Researcher: The target is a globin from the Terrabacteria group.

Target sequence: MADPPTGRTPVSIYEQLGGASFFDALAARFYAGVAGDPVLRPLYPKDMTDAEANLRDFLIQFWGGPDDYSRRRGHPMLRARHLPFSIGRQERDAWMRHMAAAVRSSGAPAELATELLDYFERAATHLLNAEPPRPGHLPIVPPPGERRVDD

Starting minibinder: MEVPEDMSVEELIKWLKENRSYFLIDDYEEFDKLLDEVYEQYKKDGDEEEYRELFLSLARILIAYALGGNNEKLTIKEIEMIIFMRLFRFR

Modeller: All structures here are computed, and the effects on binding are estimates that no experiment has tested.

Researcher: The binder's E80 only grazes target F58. How does E80Q affect binding?

Modeller: Predicted binding improves greatly, and this mutant becomes the working design. Q80 rests against target F62. The pose shifts, bringing binder I61 onto target H126 and L127, while binder Y51 and A64 lose their contacts. A neutral amide probably suits these aromatic surroundings better than a charge, which is costly to bury.

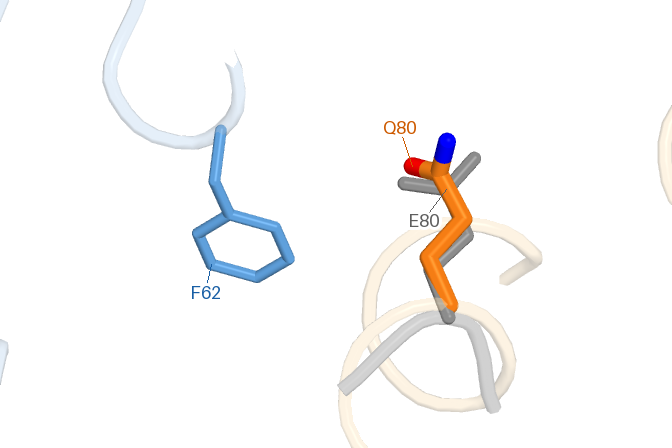
E80Q beside target F62, with the old side chain gray, the new one orange and target residues blue. Dashes in these pictures mark polar contacts in a single prediction; the text goes by what most predictions agree on, which may be fewer bonds.

Researcher: Binder M85 nestles among target W95, F120, A123 and A124. Does M85F tighten or loosen binding?

Modeller: It loosens it greatly, by the look of the prediction. No reliable pose emerges, so new contacts are unknown. A rigid ring may not fit where flexible methionine does.

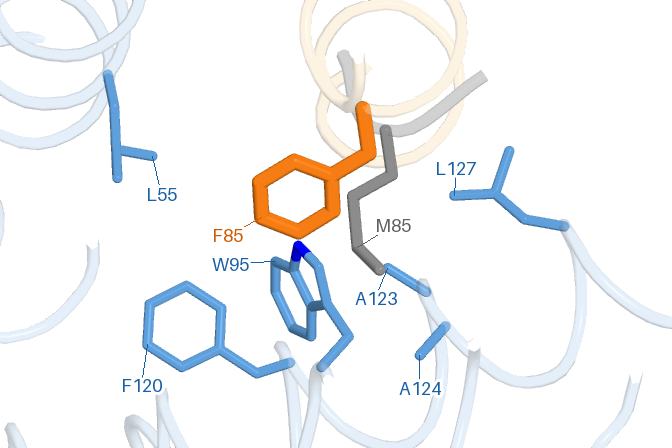
M85F among target W95, F120, A123 and A124.

Researcher: Binder E50 has no steady target contact. Is E50L an improvement over the working design?

Modeller: No, it is a large predicted step backward, with no dependable placement of the binder. The contacts don't explain why.

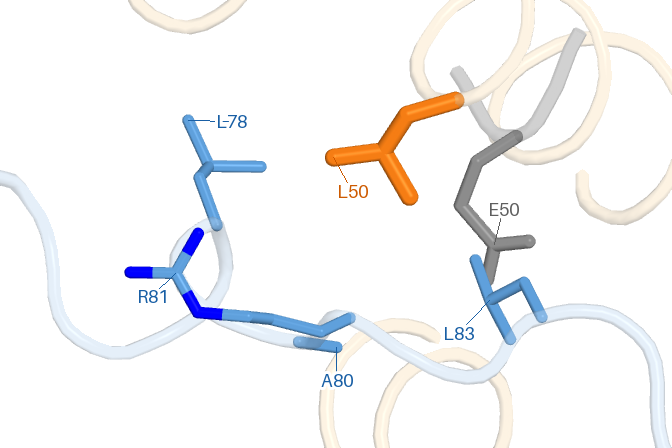
E50L with target L78, A80, R81 and L83.

Researcher: Binder A64 now lacks a steady partner too. Should A64E be considered a downgrade?

Modeller: Yes, a severe one in the model, and the pose becomes uncertain. The added bulk or charge might disturb the binder's third helix, but the contacts offer no explanation.

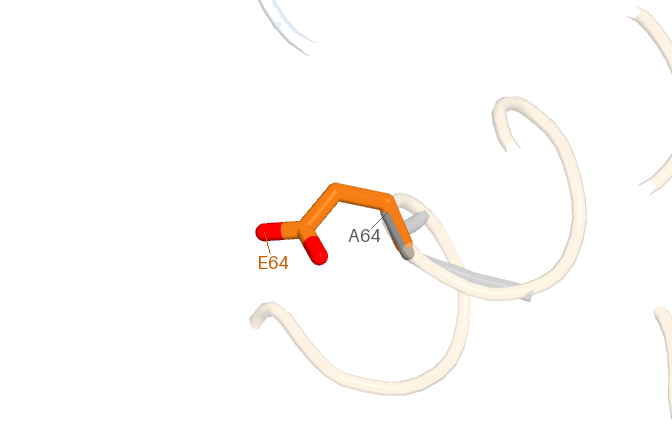
A64E laid onto the working design's pose, with no target residue near enough to draw.

Researcher: Binder L74, in a loop, brushes target H126. What is the effect of L74V?

Modeller: Predicted binding suffers badly, and no clear pose remains. So faint a contact hardly accounts for that; the loop may depend on leucine's shape.

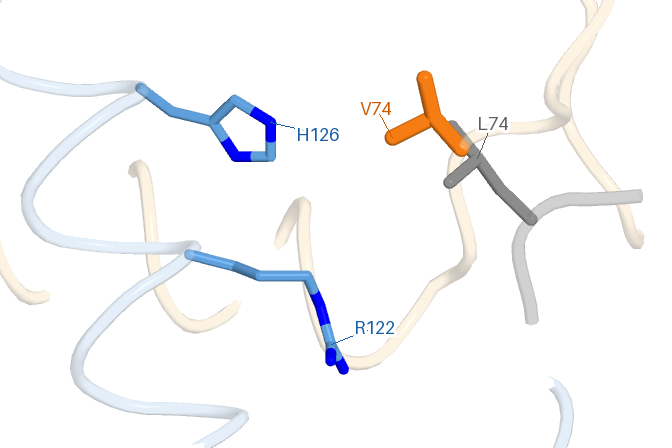
L74V near target R122 and H126.

Researcher: F84, on the binder's fourth helix, lies against target L55, F58 and Y69. Is binding tighter or looser with F84V?

Modeller: It is expected to be far looser, with no trustworthy pose. Valine is probably too short to cover the hydrophobic patch that the ring spans.

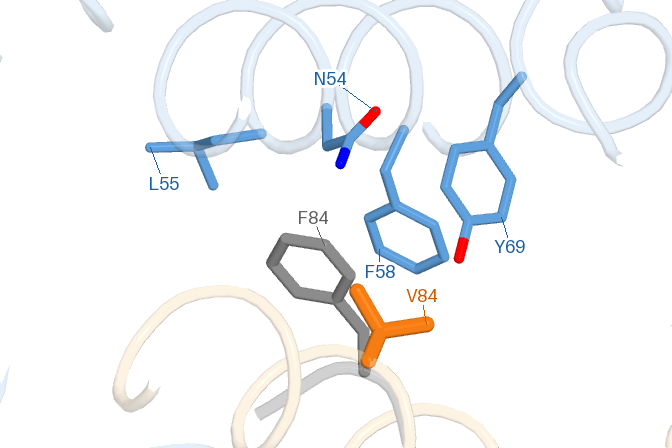
F84V with target N54, L55, F58 and Y69.

Researcher: Binder E78 touches target Y119 and forms a salt bridge with target R122. Does E78Q improve on the working design?

Modeller: No, the prediction is a major setback, and the binder's placement is unresolved. Glutamine keeps the size but removes the charge, which suggests that the salt bridge matters.

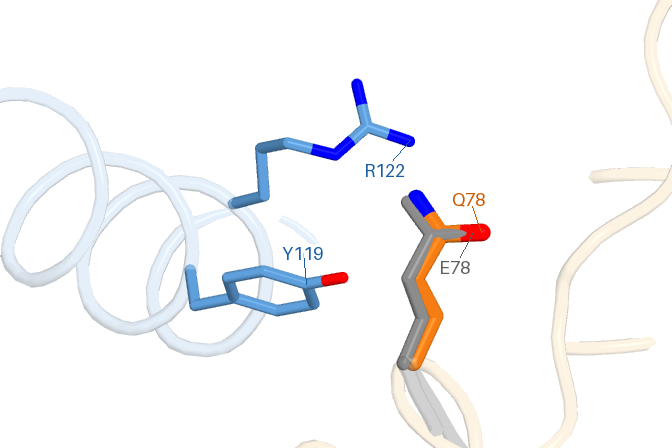
E78Q laid onto the working design's pose, beside target Y119 and R122.

Researcher: Binder S57, on the third helix, just reaches target L127 and A130. Is S57R a downgrade?

Modeller: Yes, a large computed downgrade, without a convincing pose. There may be too little room for arginine at this edge of the interface.

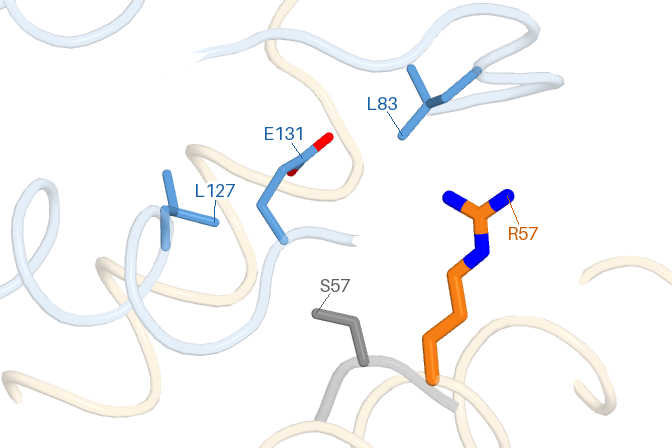
S57R with target L83, L127 and E131.

Researcher: Binder I82 sits against target A123, H126 and L127. How would you characterise I82M?

Modeller: It is unfavourable: predicted binding suffers. M82 keeps target A123 and H126 but loses L127. As the pose shifts, binder F90 trades target W95 and A124 for Y44, and binder F88 leaves target N54. Branched isoleucine may seat the helix better.

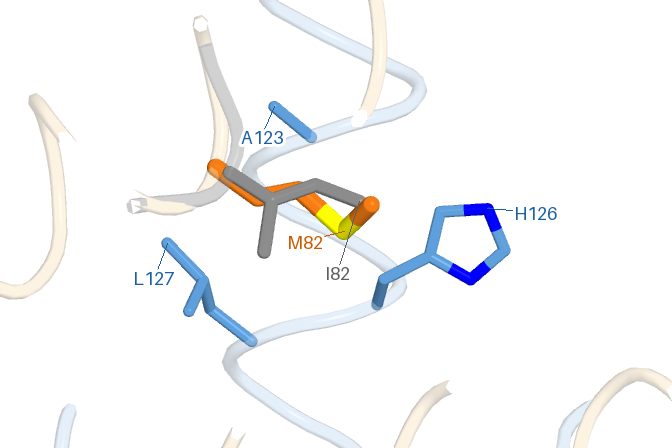
I82M against target A123, H126 and L127.

Researcher: Binder K77 lies along target F62 and Y119 and hydrogen-bonds to the F62 backbone. Does K77L tighten or loosen binding?

Modeller: It loosens it sharply in the model, leaving the pose in doubt. Leucine is hydrophobic but cannot donate that side-chain hydrogen bond, a likely cause.

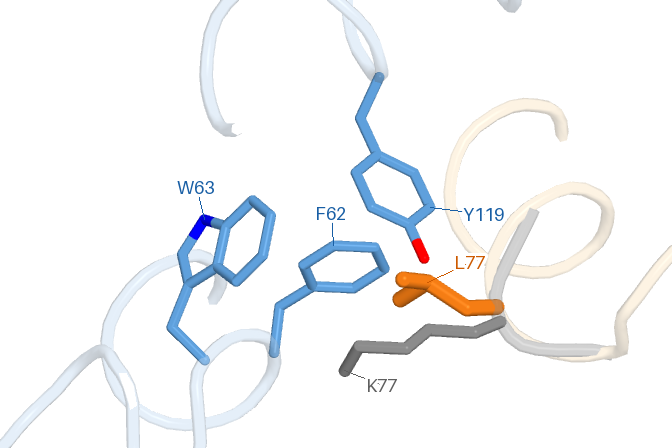
K77L laid onto the working design's pose, with target F62, W63 and Y119.

Researcher: Returning to binder M85, in the pocket by target W95 and F120, is M85A an improvement?

Modeller: No, it is predicted to be a long step backward, with no settled pose. Alanine probably leaves the pocket unfilled. Since phenylalanine also fares badly, the site seems to need methionine's size and flexibility.

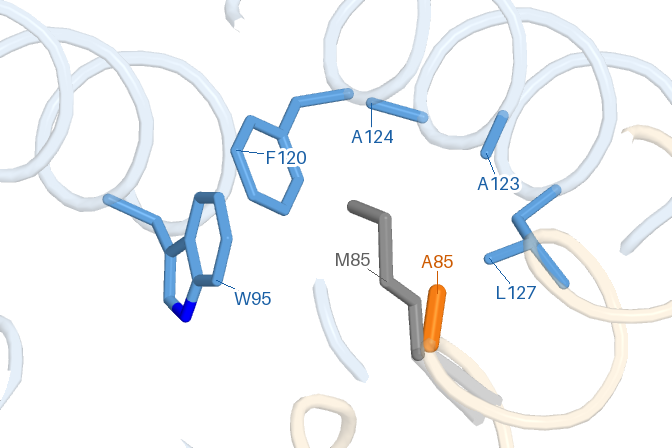
M85A laid onto the working design's pose, among target W95, F120, A123 and A124.

Researcher: Binder Y51 has no consistent target contact in the working design. Should Y51M count as a downgrade?

Modeller: No, it is essentially a lateral move in the prediction, and it isn't kept. M51 finds no steady partner either, which may explain the tolerance, although a shift brings binder F88 against target L55.

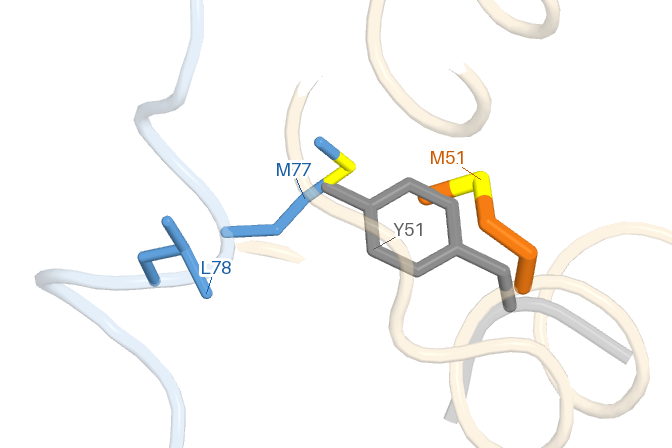
Y51M near target M77 and L78.

Researcher: The binder's last residue, R91, leans on target Y44, and its backbone hydrogen-bonds to target Y31 and Y44. What does R91K do?

Modeller: Modelled binding suffers greatly, and the binder cannot be placed reliably. The charge is retained, so arginine's reach or flat guanidinium group may be what counts.

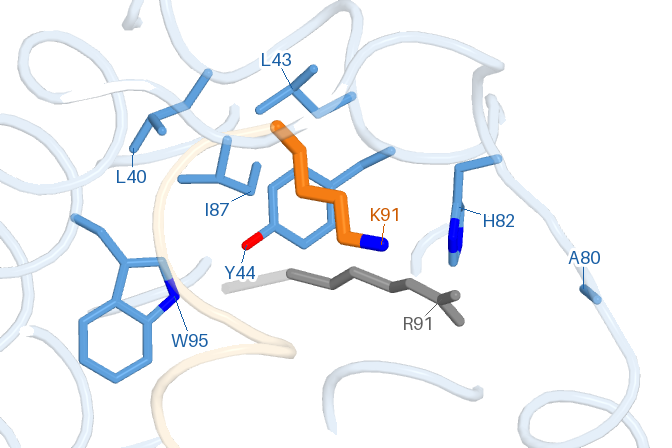
R91K laid onto the working design's pose, with target L43, Y44, I87 and W95.

Researcher: Binder R86 rests on target L127. With R86G, is binding tightened or loosened?

Modeller: Seemingly neither, according to the prediction, so the working design stays. G86 only skims target F85 and L127. In the shifted pose, binder E53 and L54 engage target F85, while binder I61 and I82 leave target L127. The gains and losses may cancel.

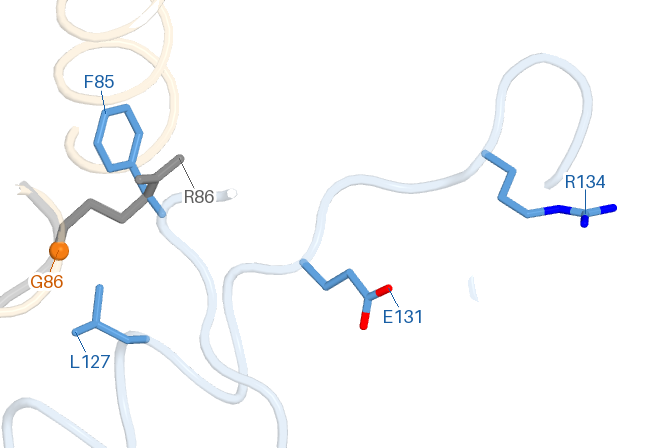
R86G with target F85, L127, E131 and R134.

Researcher: Is K77Y an improvement, replacing the binder lysine that bonds to the backbone of target F62?

Modeller: No, it is computed to be far worse, and no credible pose appears. As with leucine, losing the slender chain and its charged tip probably costs that bond.

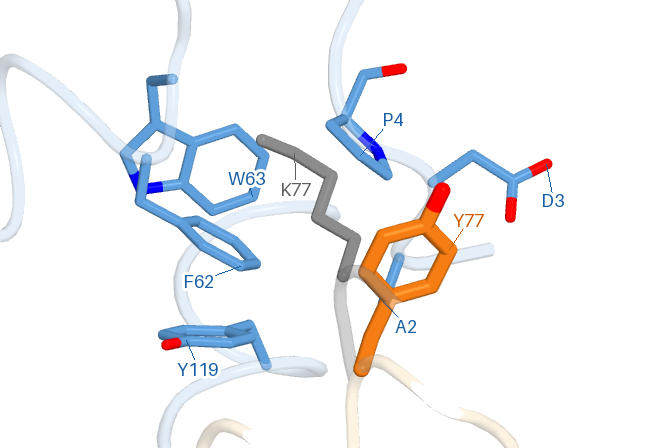
K77Y near target F62, W63 and Y119.

Researcher: Is L74F a downgrade, at the binder loop position that lightly touches target H126?

Modeller: Yes, a steep predicted downgrade, with the docking left uncertain. Both smaller and larger replacements fare badly, hinting at a need for leucine's shape that the target contacts don't reveal.

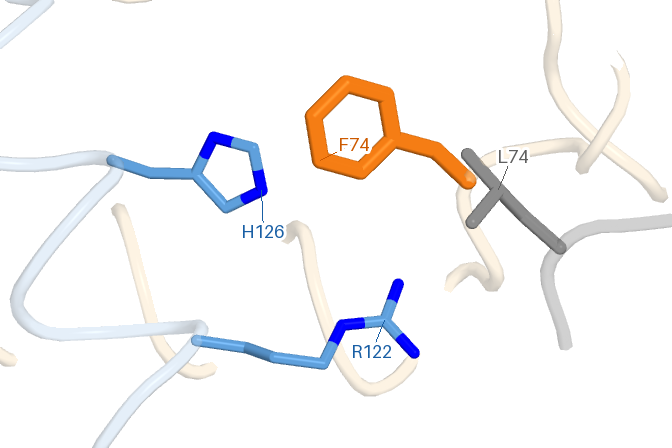
L74F near target R122 and H126.

Researcher: K44, on the binder's second helix, makes glancing contact with target R73 and G74. How does K44R affect binding?

Modeller: Predicted binding improves greatly, and the edit joins E80Q in the working design. R44 hydrogen-bonds to the backbone of target S70 and R72. The pose shifts, with binder D45 engaging target G74 and H75, and binder L87 meeting target L78. Arginine can bridge backbone carbonyls, which probably anchors this end of the interface.

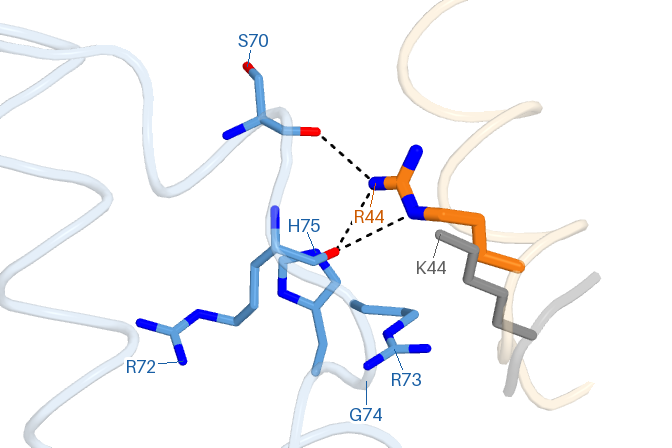
K44R with target S70, R72, R73, G74 and H75.

Researcher: Binder Q41 hydrogen-bonds to target Y69. Does Q41M tighten or loosen binding?

Modeller: The prediction is much looser than for the working design, with no well-defined pose. Methionine lacks the amide, so the lost hydrogen bond is a plausible reason.

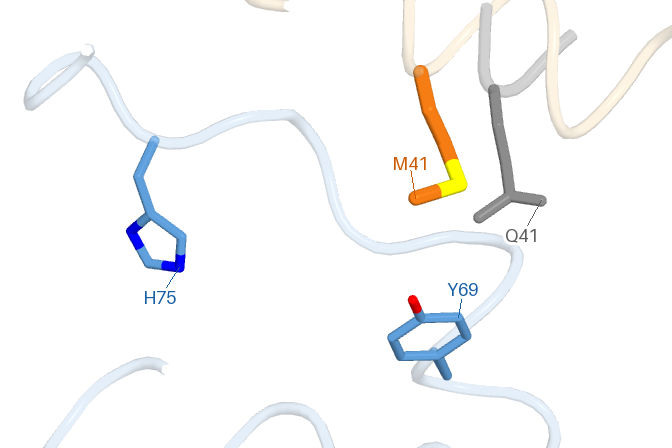
Q41M beside target Y69 and H75.

Researcher: Which design is best overall?

Modeller: The mutant carrying E80Q and K44R, which is predicted to bind far better than the start and has a confidently modelled interface.

Final sequence: MEVPEDMSVEELIKWLKENRSYFLIDDYEEFDKLLDEVYEQYKRDGDEEEYRELFLSLARILIAYALGGNNEKLTIKEIQMIIFMRLFRFR

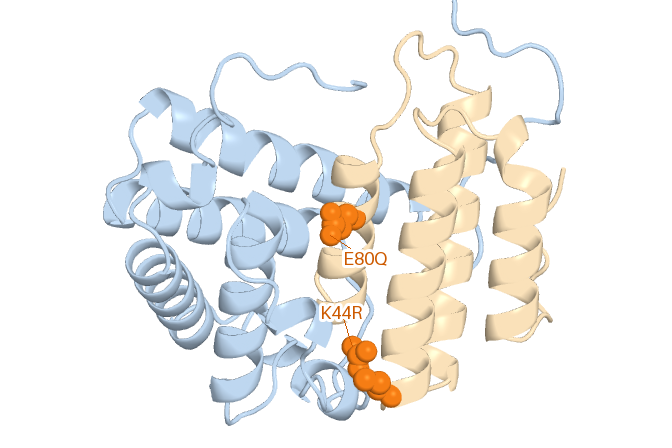
The final complex, with the target pale blue, the binder pale orange and the side chains from E80Q and K44R as orange spheres.

Researcher: What does this target want from a binder?

Modeller: The predictions favour a closely fitted hydrophobic face on the binder's fourth helix. Aromatic F84 covers target L55, F58 and Y69, flexible M85 fits beside target W95 and F120, and branched I82 meets target H126 and L127. Binder M81, F88 and F90 extend that face, though no edit tests them.

Around it, they favour specific polar side chains on the binder: neutral Q80 by target F58 and F62, acidic E78 opposite target R122, an amide at Q41 for target Y69, and K77 and R44 donating hydrogen bonds to the target's backbone. Arginine is also preferred over lysine at binder position 91, which pairs with target E131 in the final model.

They disfavour shrinking binder F84, resizing M85 or L74, removing those polar partners, or placing arginine at 57 or glutamate at 64. Binder positions 51 and 86 each tolerate the one replacement tried, but E50L shows that a residue without steady target contacts is not necessarily free to change.